The target was bacterial translation initiation factor IF-1.

Target sequence: MSKEDVIEVQGKVIEVLPYQSYRVELEKSGAQIIAYPSGKMRIKSIKIIEGDSVKVEISPYDLTKGRIVWRDKN

Starting antibody Fv, numbered sequentially along each chain: VH: EVQLVESGPALVKPTQTLTLTCSFSGFSLNDGMVVVSWIRQPPGKALEWLALILIVDDETYITYSSSLKTRLTISKDTSKSQVVLTMTNMDPVDTATYYCARVFPDLETKTDYFDLWGRGTLVTVSS VL: QPVLTQPPSASGTPGQRVTISCSGSSSNIGSEDVSWYQQVPGTAPKLLIYGDSNRRSGVPDRFSGSKSATSASLAISGLQSEDEADYYCAAMDRGRGEFGVFGGGTKLTVL

Predicted starting complex, target first:
Amino acid sequence: MSKEDVIEVQGKVIEVLPYQSYRVELEKSGAQIIAYPSGKMRIKSIKIIEGDSVKVEISPYDLTKGRIVWRDKN
Amino acid sequence: EVQLVESGPALVKPTQTLTLTCSFSGFSLNDGMVVVSWIRQPPGKALEWLALILIVDDETYITYSSSLKTRLTISKDTSKSQVVLTMTNMDPVDTATYYCARVFPDLETKTDYFDLWGRGTLVTVSS
Amino acid sequence: QPVLTQPPSASGTPGQRVTISCSGSSSNIGSEDVSWYQQVPGTAPKLLIYGDSNRRSGVPDRFSGSKSATSASLAISGLQSEDEADYYCAAMDRGRGEFGVFGGGTKLTVL
């Protein structure tokens, strides 16, 4: 997405939820959101587990969910 | 308890710049996701959305009403727990009560809404 | 001109049911959730209904909201004198890039 208004934040997966969703705790604030993997991550079959560090995009038009666009390698 | 309070001049002359402050108590601009809008209401007329500032972690997102964006500036002052709106070139048609309001992103219902409003401050633009 | 259309006034007698309509478009009510606000004269608006039909905590269950296509409705059953106020609907409008488009407001009179 080359021109979308999004906010990128870093967080840690603290819970794996049903239907390919994840509870993520934001790095600076400790706030929690529910996040979903991007289509590219799903196509690449990237597995996300509890404890993973992830980058999450938040749309200002839908503040209730985030999109996981990156998983940091350990 | 969480509260928002608007402050600013009650009277402004045409062409002057209006500066309004929204002060927060009961929470910090650094607590989770903070979303604040400015909304105005001319006497006897409808509510009009003006601007939004979204603060999450170290990120800030700002947007304005398309019809007024050349006249509006919104900013934050984290140390004072304040959001500031500046509106240039005031005109008598800008006479209104100005509100700041918090947007709450409800994760359970997956909806956003204005859950908390300040009391409002009347700004009169007189000749 | 407000983006969302509401009747400018409504009235009823105590105990009756009153409905207030809110008409929009596919770029707002048709794709975004509706919220409703009550404004007693001289005070700030207060949230009544969010997410089309959810009551805010503390709002009596005689207030209800609904949505169909690009229109929304607020219903007040068992009308009481303290329900006399102005009522506003609101939604986002992605087509306009607006984070709050409001109806013109409906003044409800309890006779």
């Amino acid at each position: 997405m080359s021109k979308e208004d999004v906010i990128e934040v870093q967080g840690k997966v603290i819970e794996v939820l049903p239907y390919q969703s994840y509870r993520v705790e934001l790095e600076k604030s400790g706030a929690q959101i529910i996040a979903y993997p991007s289509g590219k991550m799903r196509i690449k079959s990237i597995k996300i587990i509890e404890g993973d560090s992830v980058k999450v995009e938040i749309s200002p038009y839908d503040l209730t969910k985030g999109r996981i666009v990156w998983r940091d390698k350990n | 308890e969480v509260q928002l309070v608007e402050s600013g001049p009650a009277l402004v002359k045409p062409t002057q710049t209006l500066t309004l402050t929204c002060s927060f108590s009961g929470f910090s601009l650094n607590d989770g996701m903070v979303v604040v809008s400015w909304i105005r209401q001319p006497p006897g007329k409808a509510l009009e959305w003006l601007a939004l500032i979204l603060i999450v972690d170290d990120e800030t997102y700002i947007t304005y009403s398309s019809s007024l964006k050349t006249r509006l500036t919104i900013s934050k002052d984290t140390s004072k727990s304040q959001v500031v709106l500046t509106m240039t070139n005031m005109d008598p048609v800008d006479t209104a009560t100005y509100y700041c309001a918090r947007v709450f992103p409800d994760l359970e219902t997956k909806t956003d809404y204005f859950d908390l409003w300040g009391r409002g401050t009347l700004v009169t633009v007189s000749s | 001109q407000p983006v969302l259309t509401q009747p400018p006034s409504a009235s009823g007698t105590p105990g009756q049911r009153v409905t207030i309509s809110c008409s929009g478009s596919s770029s707002n009510i048709g794709s975004e959730d509706v919220s409703w606000y009550q404004q007693v004269p001289g005070t700030a608006p207060k949230l009544l209904i969010y997410g089309d039909s959810n009551r805010r905590s503390g709002v009596p269950d005689r207030f209800s909201g609904s949505k169909s296509a690009t229109s929304a409705s607020l219903a007040i059953s068992g009308l009481q004198s303290e329900d006399e106020a102005d009522y506003y609907c609101a939604a986002m409008d992605r087509g306009r890039g607006e984070f709050g488009v409001f109806g013109g407001g409906t003044k409800l009179t309890v006779l």

All structures and outcomes described here were computed rather than measured, and may not reflect real binding.

## Trial 1: VH G32F

The VH G32F variant was predicted to bind more weakly than its parent, the starting design. In CDR-H1, Gly32 had only grazed target Ser29 and Ala31. The phenylalanine rested against Ala31, but VL Arg94 lost its hydrogen bond to the backbone of target Tyr61. A large ring may have been difficult to accommodate where there had been no side chain.

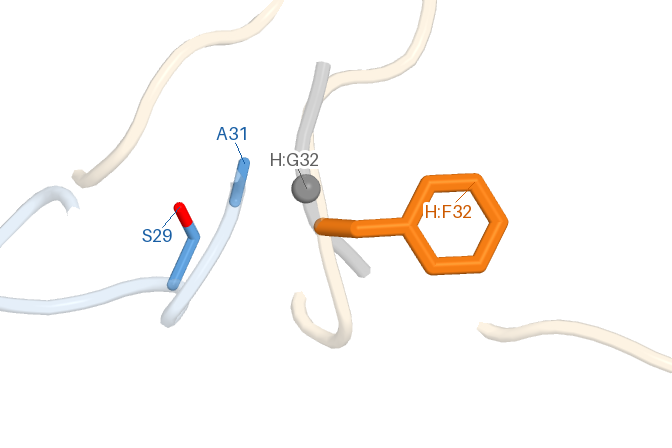
VH G32F near target Ser29 and Ala31, with the old residue in gray, the new in orange and target residues in blue. Only one of the repeated predictions is pictured each time, with dashes for its possible hydrogen bonds; only those that persist from model to model count as bonds in the text.

## Trial 2: VH V56Y + VL G97W

Introducing VH V56Y + VL G97W led to a large predicted loss of binding. In the parent, VH Val56 of CDR-H2 lay against target Val9, and VL Gly97 of CDR-L3 skimmed target Tyr61. The variant could not be placed reliably on the target, so its contacts were unknown. Both mutations added considerable bulk, making crowding plausible, but neither could be singled out.

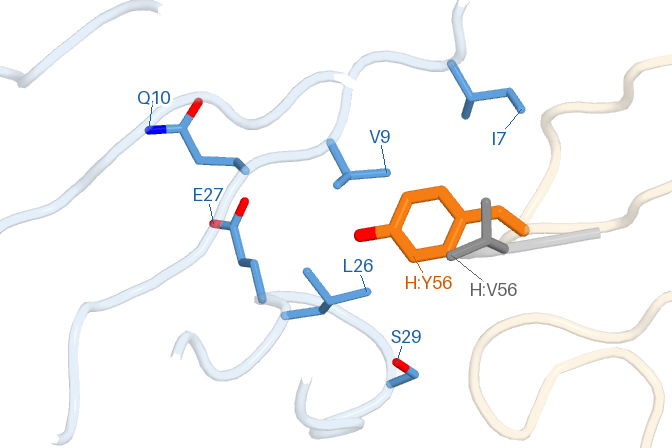
VH V56Y, with the variant laid onto the parent's pose, among target Ile7, Val9, Gln10, Leu26, Glu27 and Ser29.

## Trial 3: VH Y61F + K110Y

Compared with the parent, VH Y61F + K110Y produced looser modelled binding. VH Tyr61 in CDR-H2 had hydrogen-bonded to target Asp5 and contacted Asp5, Ile7 and Pro60. Phenylalanine, lacking the hydroxyl, kept only Ile7 and Pro60. In CDR-H3, Tyr110 leaned on target Lys65, whereas the lysine had brushed target Tyr36 and Thr64. VH Val56 also lost target Val9. Either mutation could have been responsible.

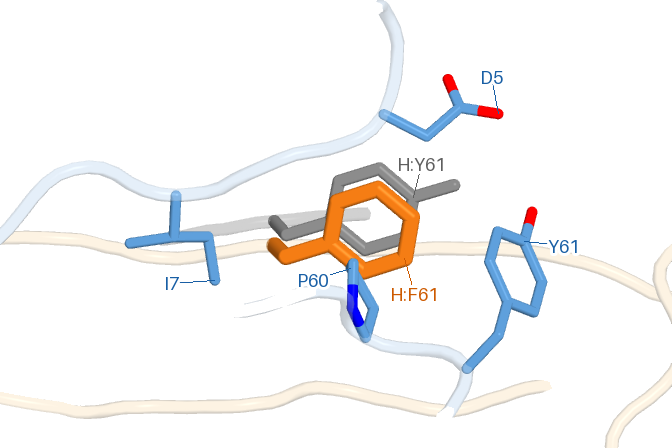
VH Y61F beside target Asp5, Ile7, Pro60 and Tyr61.

## Trial 4: VL G97I

With VL G97I, predicted binding came out about equal to the parent's. Isoleucine made a fuller contact with target Tyr61 than glycine had, while VL Arg94 lost its hydrogen bond to that residue's backbone. VH Val56 shifted from target Val9 to Ile7. The position apparently had room for a hydrophobic side chain but gained nothing overall from it, and the parent was kept.

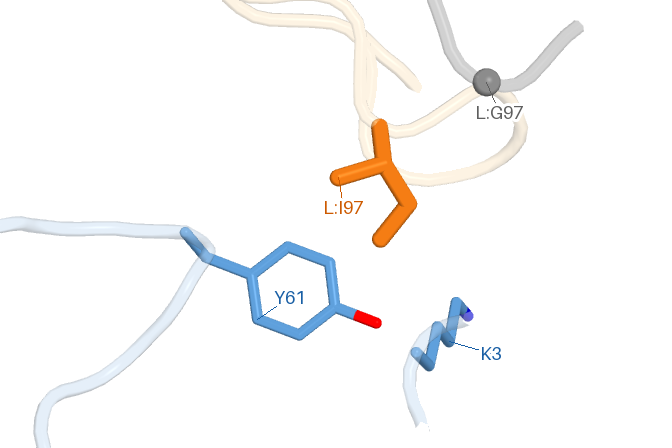
VL G97I with target Lys3 and Tyr61.

## Trial 5: VL R94T

For the VL R94T variant, the prediction was a large loss relative to the parent. Arg94 in CDR-L3 had lain against target Tyr61 and hydrogen-bonded to its backbone. With threonine, no dependable binding arrangement emerged. Because that bond had disappeared in trial 4 without a net penalty, the arginine's long reach along the tyrosine may have mattered more than the bond alone.

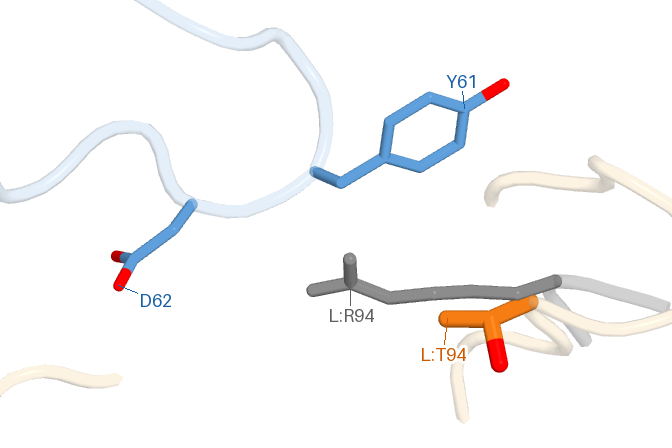
VL R94T near target Tyr61 and Asp62.

## Trial 6: VH D57T

Taking on VH D57T was predicted to weaken binding. Asp57 in CDR-H2 had hydrogen-bonded to the backbone of target Lys28 and Ser29 and to the Ser29 side chain. Threonine still touched Lys28 but bonded instead to the Glu27 backbone, and VH Asp58 lost its close packing with Lys28. A carboxylate is well suited to accepting bonds from a loop's amides and a serine hydroxyl, a role threonine probably could not fill.

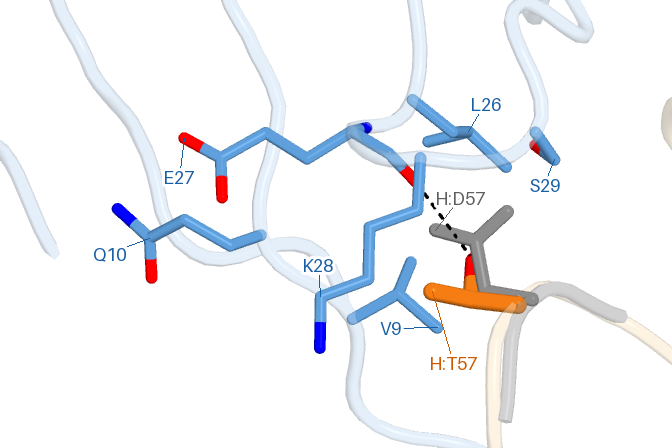
VH D57T with target Val9, Gln10, Leu26, Glu27, Lys28 and Ser29.

## Trial 7: VH L107I

VH L107I produced predicted binding equivalent to the parent's. At this CDR-H3 position, leucine and isoleucine both sat against target Thr64, although VH Val56 lost its contact with target Val9 in the variant. The two side chains share size and hydrophobicity and seemed interchangeable here. The starting design remained the parent.

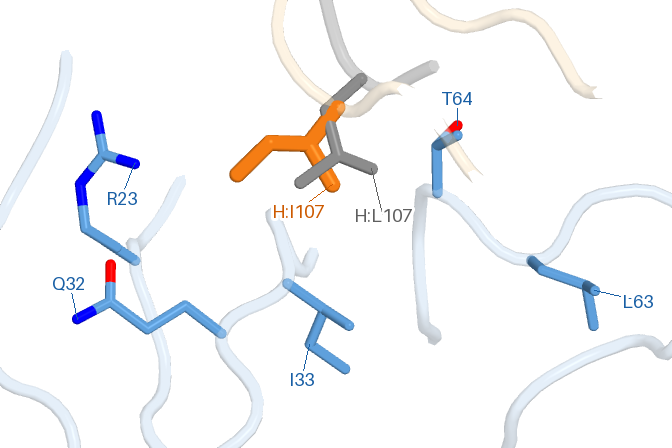
VH L107I with target Arg23, Gln32, Ile33, Leu63 and Thr64.

## Trial 8: VH Y61R + VL F99Y

With VH Y61R + VL F99Y, modelled binding came out weaker than the parent's. VH Arg61 ran along target Asp5, Val6 and Ile7 and bonded to the Val6 backbone, but gave up the tyrosine's Pro60 contact and Asp5 hydrogen bond. In CDR-L3, VL Tyr99 met target Leu63 in place of the Pro60 and Tyr61 covered by phenylalanine.

VH Thr63 picked up those two target residues, while VH Met33 lost target Leu63 and VH Asp58 loosened against target Lys28. Both mutations added polarity near hydrophobic surface, a possible cost that could not be assigned to either alone.

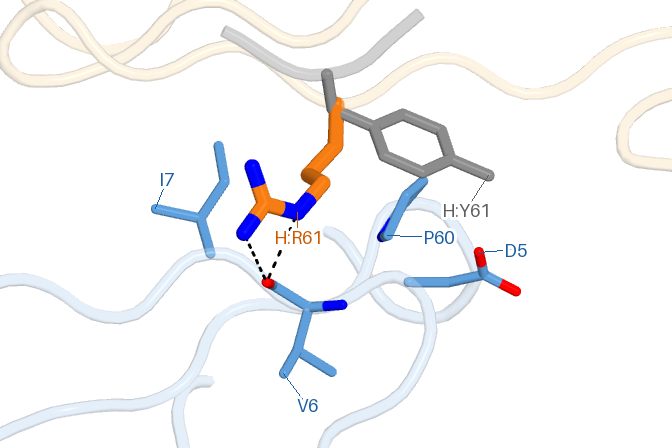
VH Y61R with target Asp5, Val6, Ile7 and Pro60.

## Trial 9: VH Y61L + D112N

The VH Y61L + D112N variant showed a gain in predicted binding and became the parent. Leu61 could not hydrogen-bond to target Asp5, yet it kept contact with Asp5, Ile7 and Pro60 and added Val6 and Ser59. In CDR-H3, Asp112 had rested on target Leu63, whereas Asn112 only grazed Asp62, Leu63 and Thr64.

VH Glu59, VH Thr63 and VL Phe99 gained contacts with target Val9, Pro60 and Leu63, respectively, while VH Met33, Val56 and Asp58 lost some packing. The branched leucine may have fitted better than a flat ring, and asparagine may have relieved repulsion from target Asp62. The two effects were not separated.

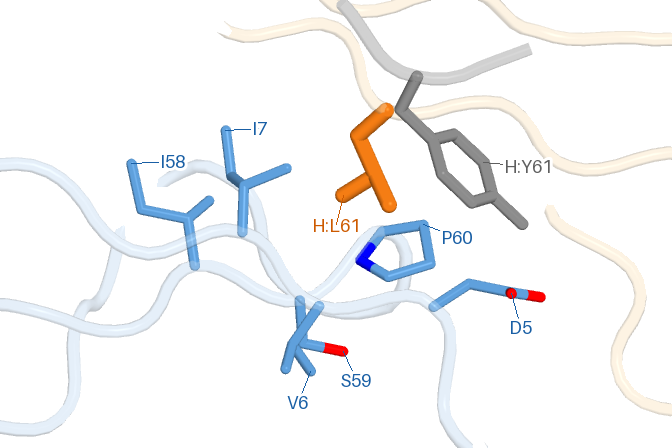
VH Y61L with target Asp5, Val6, Ile7, Ile58, Ser59 and Pro60.

## Trial 10: VH D57N

Adding VH D57N to the new parent resulted in a predicted loss of binding. Asp57 had bonded to the backbone of target Glu27, Lys28 and Ser29 and to the Ser29 hydroxyl. Asparagine kept the Glu27 and Ser29 bonds and reached target Val9 and the Gln10 backbone, but let go of Lys28. VH Gly32 gained a backbone bond to target Ser29, and VH Glu59 lost target Val9. As with threonine, hydrogen bonding by a neutral side chain apparently could not replace the carboxylate.

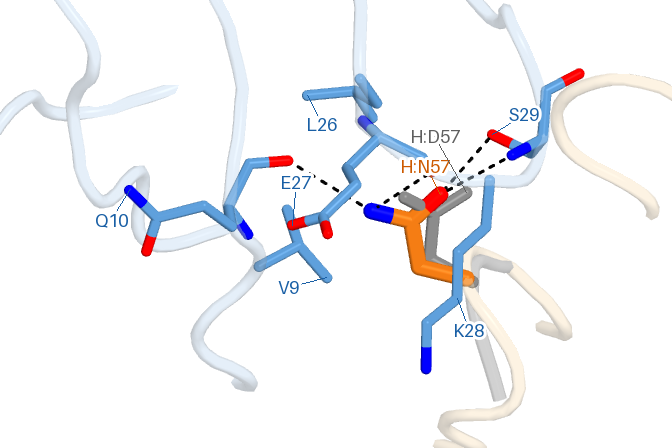
VH D57N with target Val9, Gln10, Leu26, Glu27, Lys28 and Ser29.

## Trial 11: VH L54G + L61T

Relative to the parent, VH L54G + L61T produced looser predicted binding. Leu54 in CDR-H2 had lightly touched target Ile7, Ile58 and Leu63; glycine made no lasting contact. Thr61 retained target Ile7 and Pro60 and bonded to the Asp5 backbone, but lost Val6 and Ser59. VH Thr63 gained a hydrogen bond to target Tyr61, while VL Phe99 left target Leu63. Together, the smaller residues probably covered too little of the hydrophobic surface.

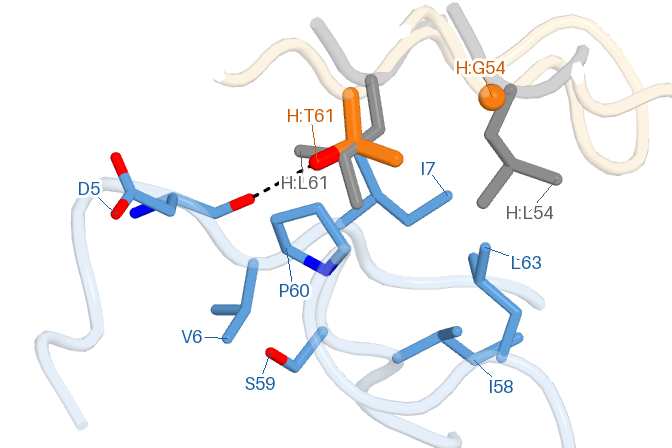
VH L54G + L61T with target Asp5, Val6, Ile7, Ile58, Ser59, Pro60 and Leu63.

## Trial 12: VH G32N + VL G97Y

With VH G32N + VL G97Y, computed binding came out level with the parent's, and neither mutation was kept. VH Asn32, like glycine, only skimmed target Ser29 and Ala31. VL Tyr97 lay against target Tyr61, replacing a hydrogen bond from the glycine backbone, and VH Thr63 gained a bond to the same tyrosine. As in trial 4, extra bulk at VL 97 seemed tolerated but unrewarded.

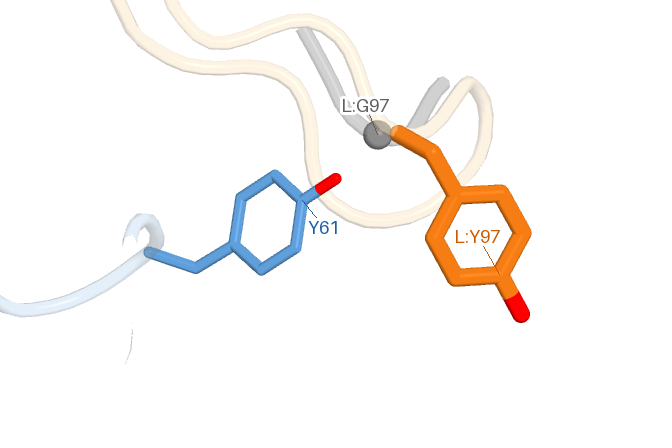
VL G97Y beside target Tyr61.

## Trial 13: VH L107I + VL E32Y

For the VH L107I + VL E32Y variant, the result was a predicted gain, and it became the parent. VH Ile107 kept the leucine's contacts with target Gln32 and Thr64 but not Ile33, and the adjacent VH Glu108 formed a salt bridge with target Arg23. In CDR-L1, VL Glu32 had made no persistent contact, whereas tyrosine just reached target Tyr61.

The neutral result for L107I in trial 7 pointed toward E32Y, which removed a negative charge on the side facing target Tyr61 and Asp62. However, the parent had since changed, and E32Y was not tested alone.

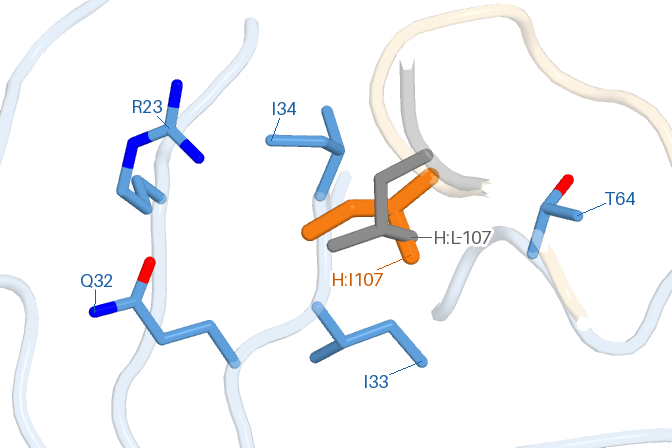
VH L107I with target Arg23, Gln32, Ile33, Ile34 and Thr64.

## Trial 14: VH D57N + T111R

Introducing VH D57N + T111R caused a large loss of modelled binding. Asn57 kept hydrogen bonds to target Glu27 and Ser29 but lost the aspartate's hold on Lys28 and its contact with Val9. In CDR-H3, Arg111 was as marginal against target Thr64 as threonine had been. VH Glu59 came away from target Ile7 and Val9, although VH Leu54 gained Ile7. The direction agreed with trial 10, but the arginine's own contacts did not explain the larger drop.

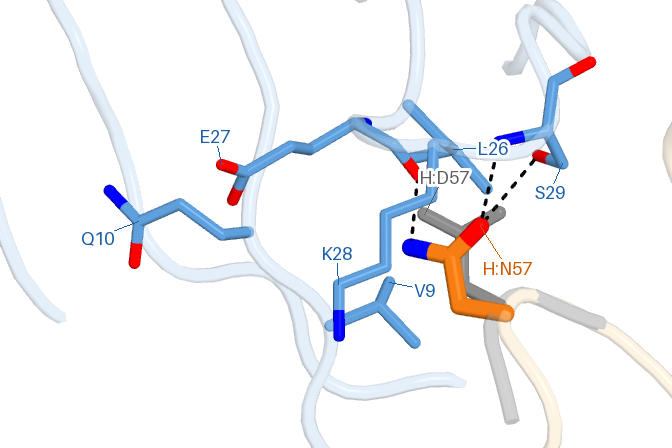
VH D57N with target Val9, Gln10, Leu26, Glu27, Lys28 and Ser29.

## Trial 15: VL M92P

VL M92P produced tighter predicted binding than the parent and was carried forward. Both methionine and proline at this CDR-L3 position lay against target Tyr61, so the contact changes were elsewhere. VH Asn112 settled against target Asp62 and bonded to the Leu63 backbone, and VH Leu54 engaged target Ile58. VH Asp57, Leu61 and Thr63 lost target Val9, Ser59 and Pro60, respectively. Proline restricts the backbone and may have steadied CDR-L3 in a shape that let neighbouring loops seat better.

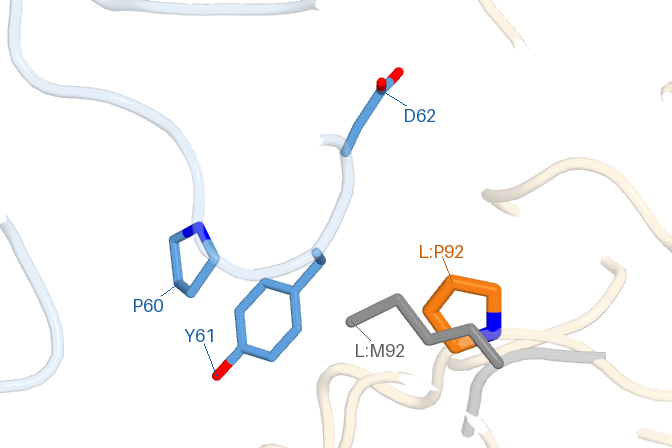
VL M92P with target Pro60, Tyr61 and Asp62.

## Trial 16: VH E59W + I107Y

With VH E59W + I107Y, predicted binding came out far weaker than the parent's. In CDR-H2, Trp59 kept the glutamate's contacts with target Ile7 and Val9 and added a bond to the Glu8 backbone. Tyr107 retained target Ile33 and Ile34, exchanged Gln32 for Thr64 and bonded to the Leu63 backbone.

Elsewhere, VH Leu54 lost target Ile58, VH Asp57 traded target Leu26 for Ser29, and VL Pro92 lost target Tyr61. One or both large rings may have displaced the rest of the interface despite their local gains.

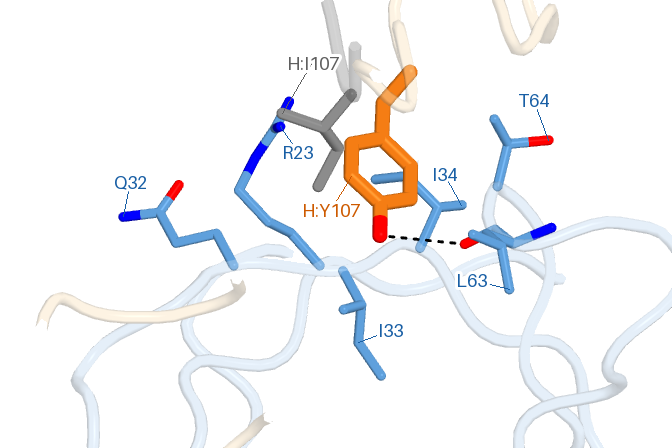
VH I107Y with target Arg23, Gln32, Ile33, Ile34, Leu63 and Thr64.

## Trial 17: VH E59K + K110G

The VH E59K + K110G variant was predicted to be on a par with the parent and was not kept. Lys59 retained target Ile7, lost Val9 and bonded to the Glu8 backbone. Gly110 stayed at the fringe near target Asp62 and Thr64, as lysine had, and VH Leu61 lost target Asp5. Unless opposing effects cancelled, neither the sign of the charge at VH 59 nor the side chain at VH 110 mattered much.

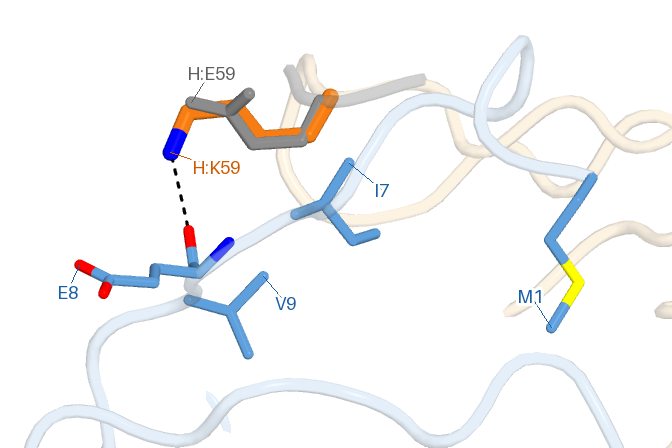
VH E59K with target Met1, Ile7, Glu8 and Val9.

## Final design

The best design was that of trial 15, carrying VH Y61L + L107I + D112N and VL E32Y + M92P. It was predicted to bind far better than the starting design, with a confidently modelled interface.

Final sequence: VH: EVQLVESGPALVKPTQTLTLTCSFSGFSLNDGMVVVSWIRQPPGKALEWLALILIVDDETLITYSSSLKTRLTISKDTSKSQVVLTMTNMDPVDTATYYCARVFPDIETKTNYFDLWGRGTLVTVSS VL: QPVLTQPPSASGTPGQRVTISCSGSSSNIGSYDVSWYQQVPGTAPKLLIYGDSNRRSGVPDRFSGSKSATSASLAISGLQSEDEADYYCAAPDRGRGEFGVFGGGTKLTVL

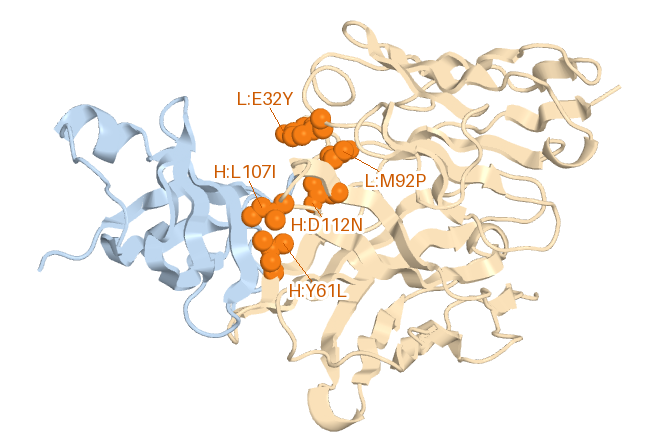
The final complex, with the target in pale blue, the binder in pale orange and side chains that differ from the start as orange spheres.

The predictions favored aspartate at VH 57 to hold the target's Glu27–Ser29 loop, supported by a salt bridge from VH Asp58 to target Lys28. They favored medium-sized aliphatic residues on the hydrophobic surfaces: VH Leu61 over target Val6, Ile7 and Pro60, VH Leu54 against target Ile58, and VH Ile107 along target Gln32–Ile34, beside the salt bridge from VH Glu108 to target Arg23.

Around target Tyr61, the predictions favored a long arginine at VL 94 and proline at VL 92, accompanied by VL Tyr32 and Phe99. Target Leu63 was covered by VL Phe99, VH Val35 and VH Pro105, with a neutral VH Asn112 bonding to its backbone and to target Asp62.

The predictions argued against neutral replacements for VH Asp57, threonine at VL 94 and phenylalanine at VH 32. Large aromatics at VH 56, 59 or 107, and shrinking the leucines at VH 54 and 61, were also disfavored, though only as parts of double mutants. Added contacts alone did not reliably improve predicted binding.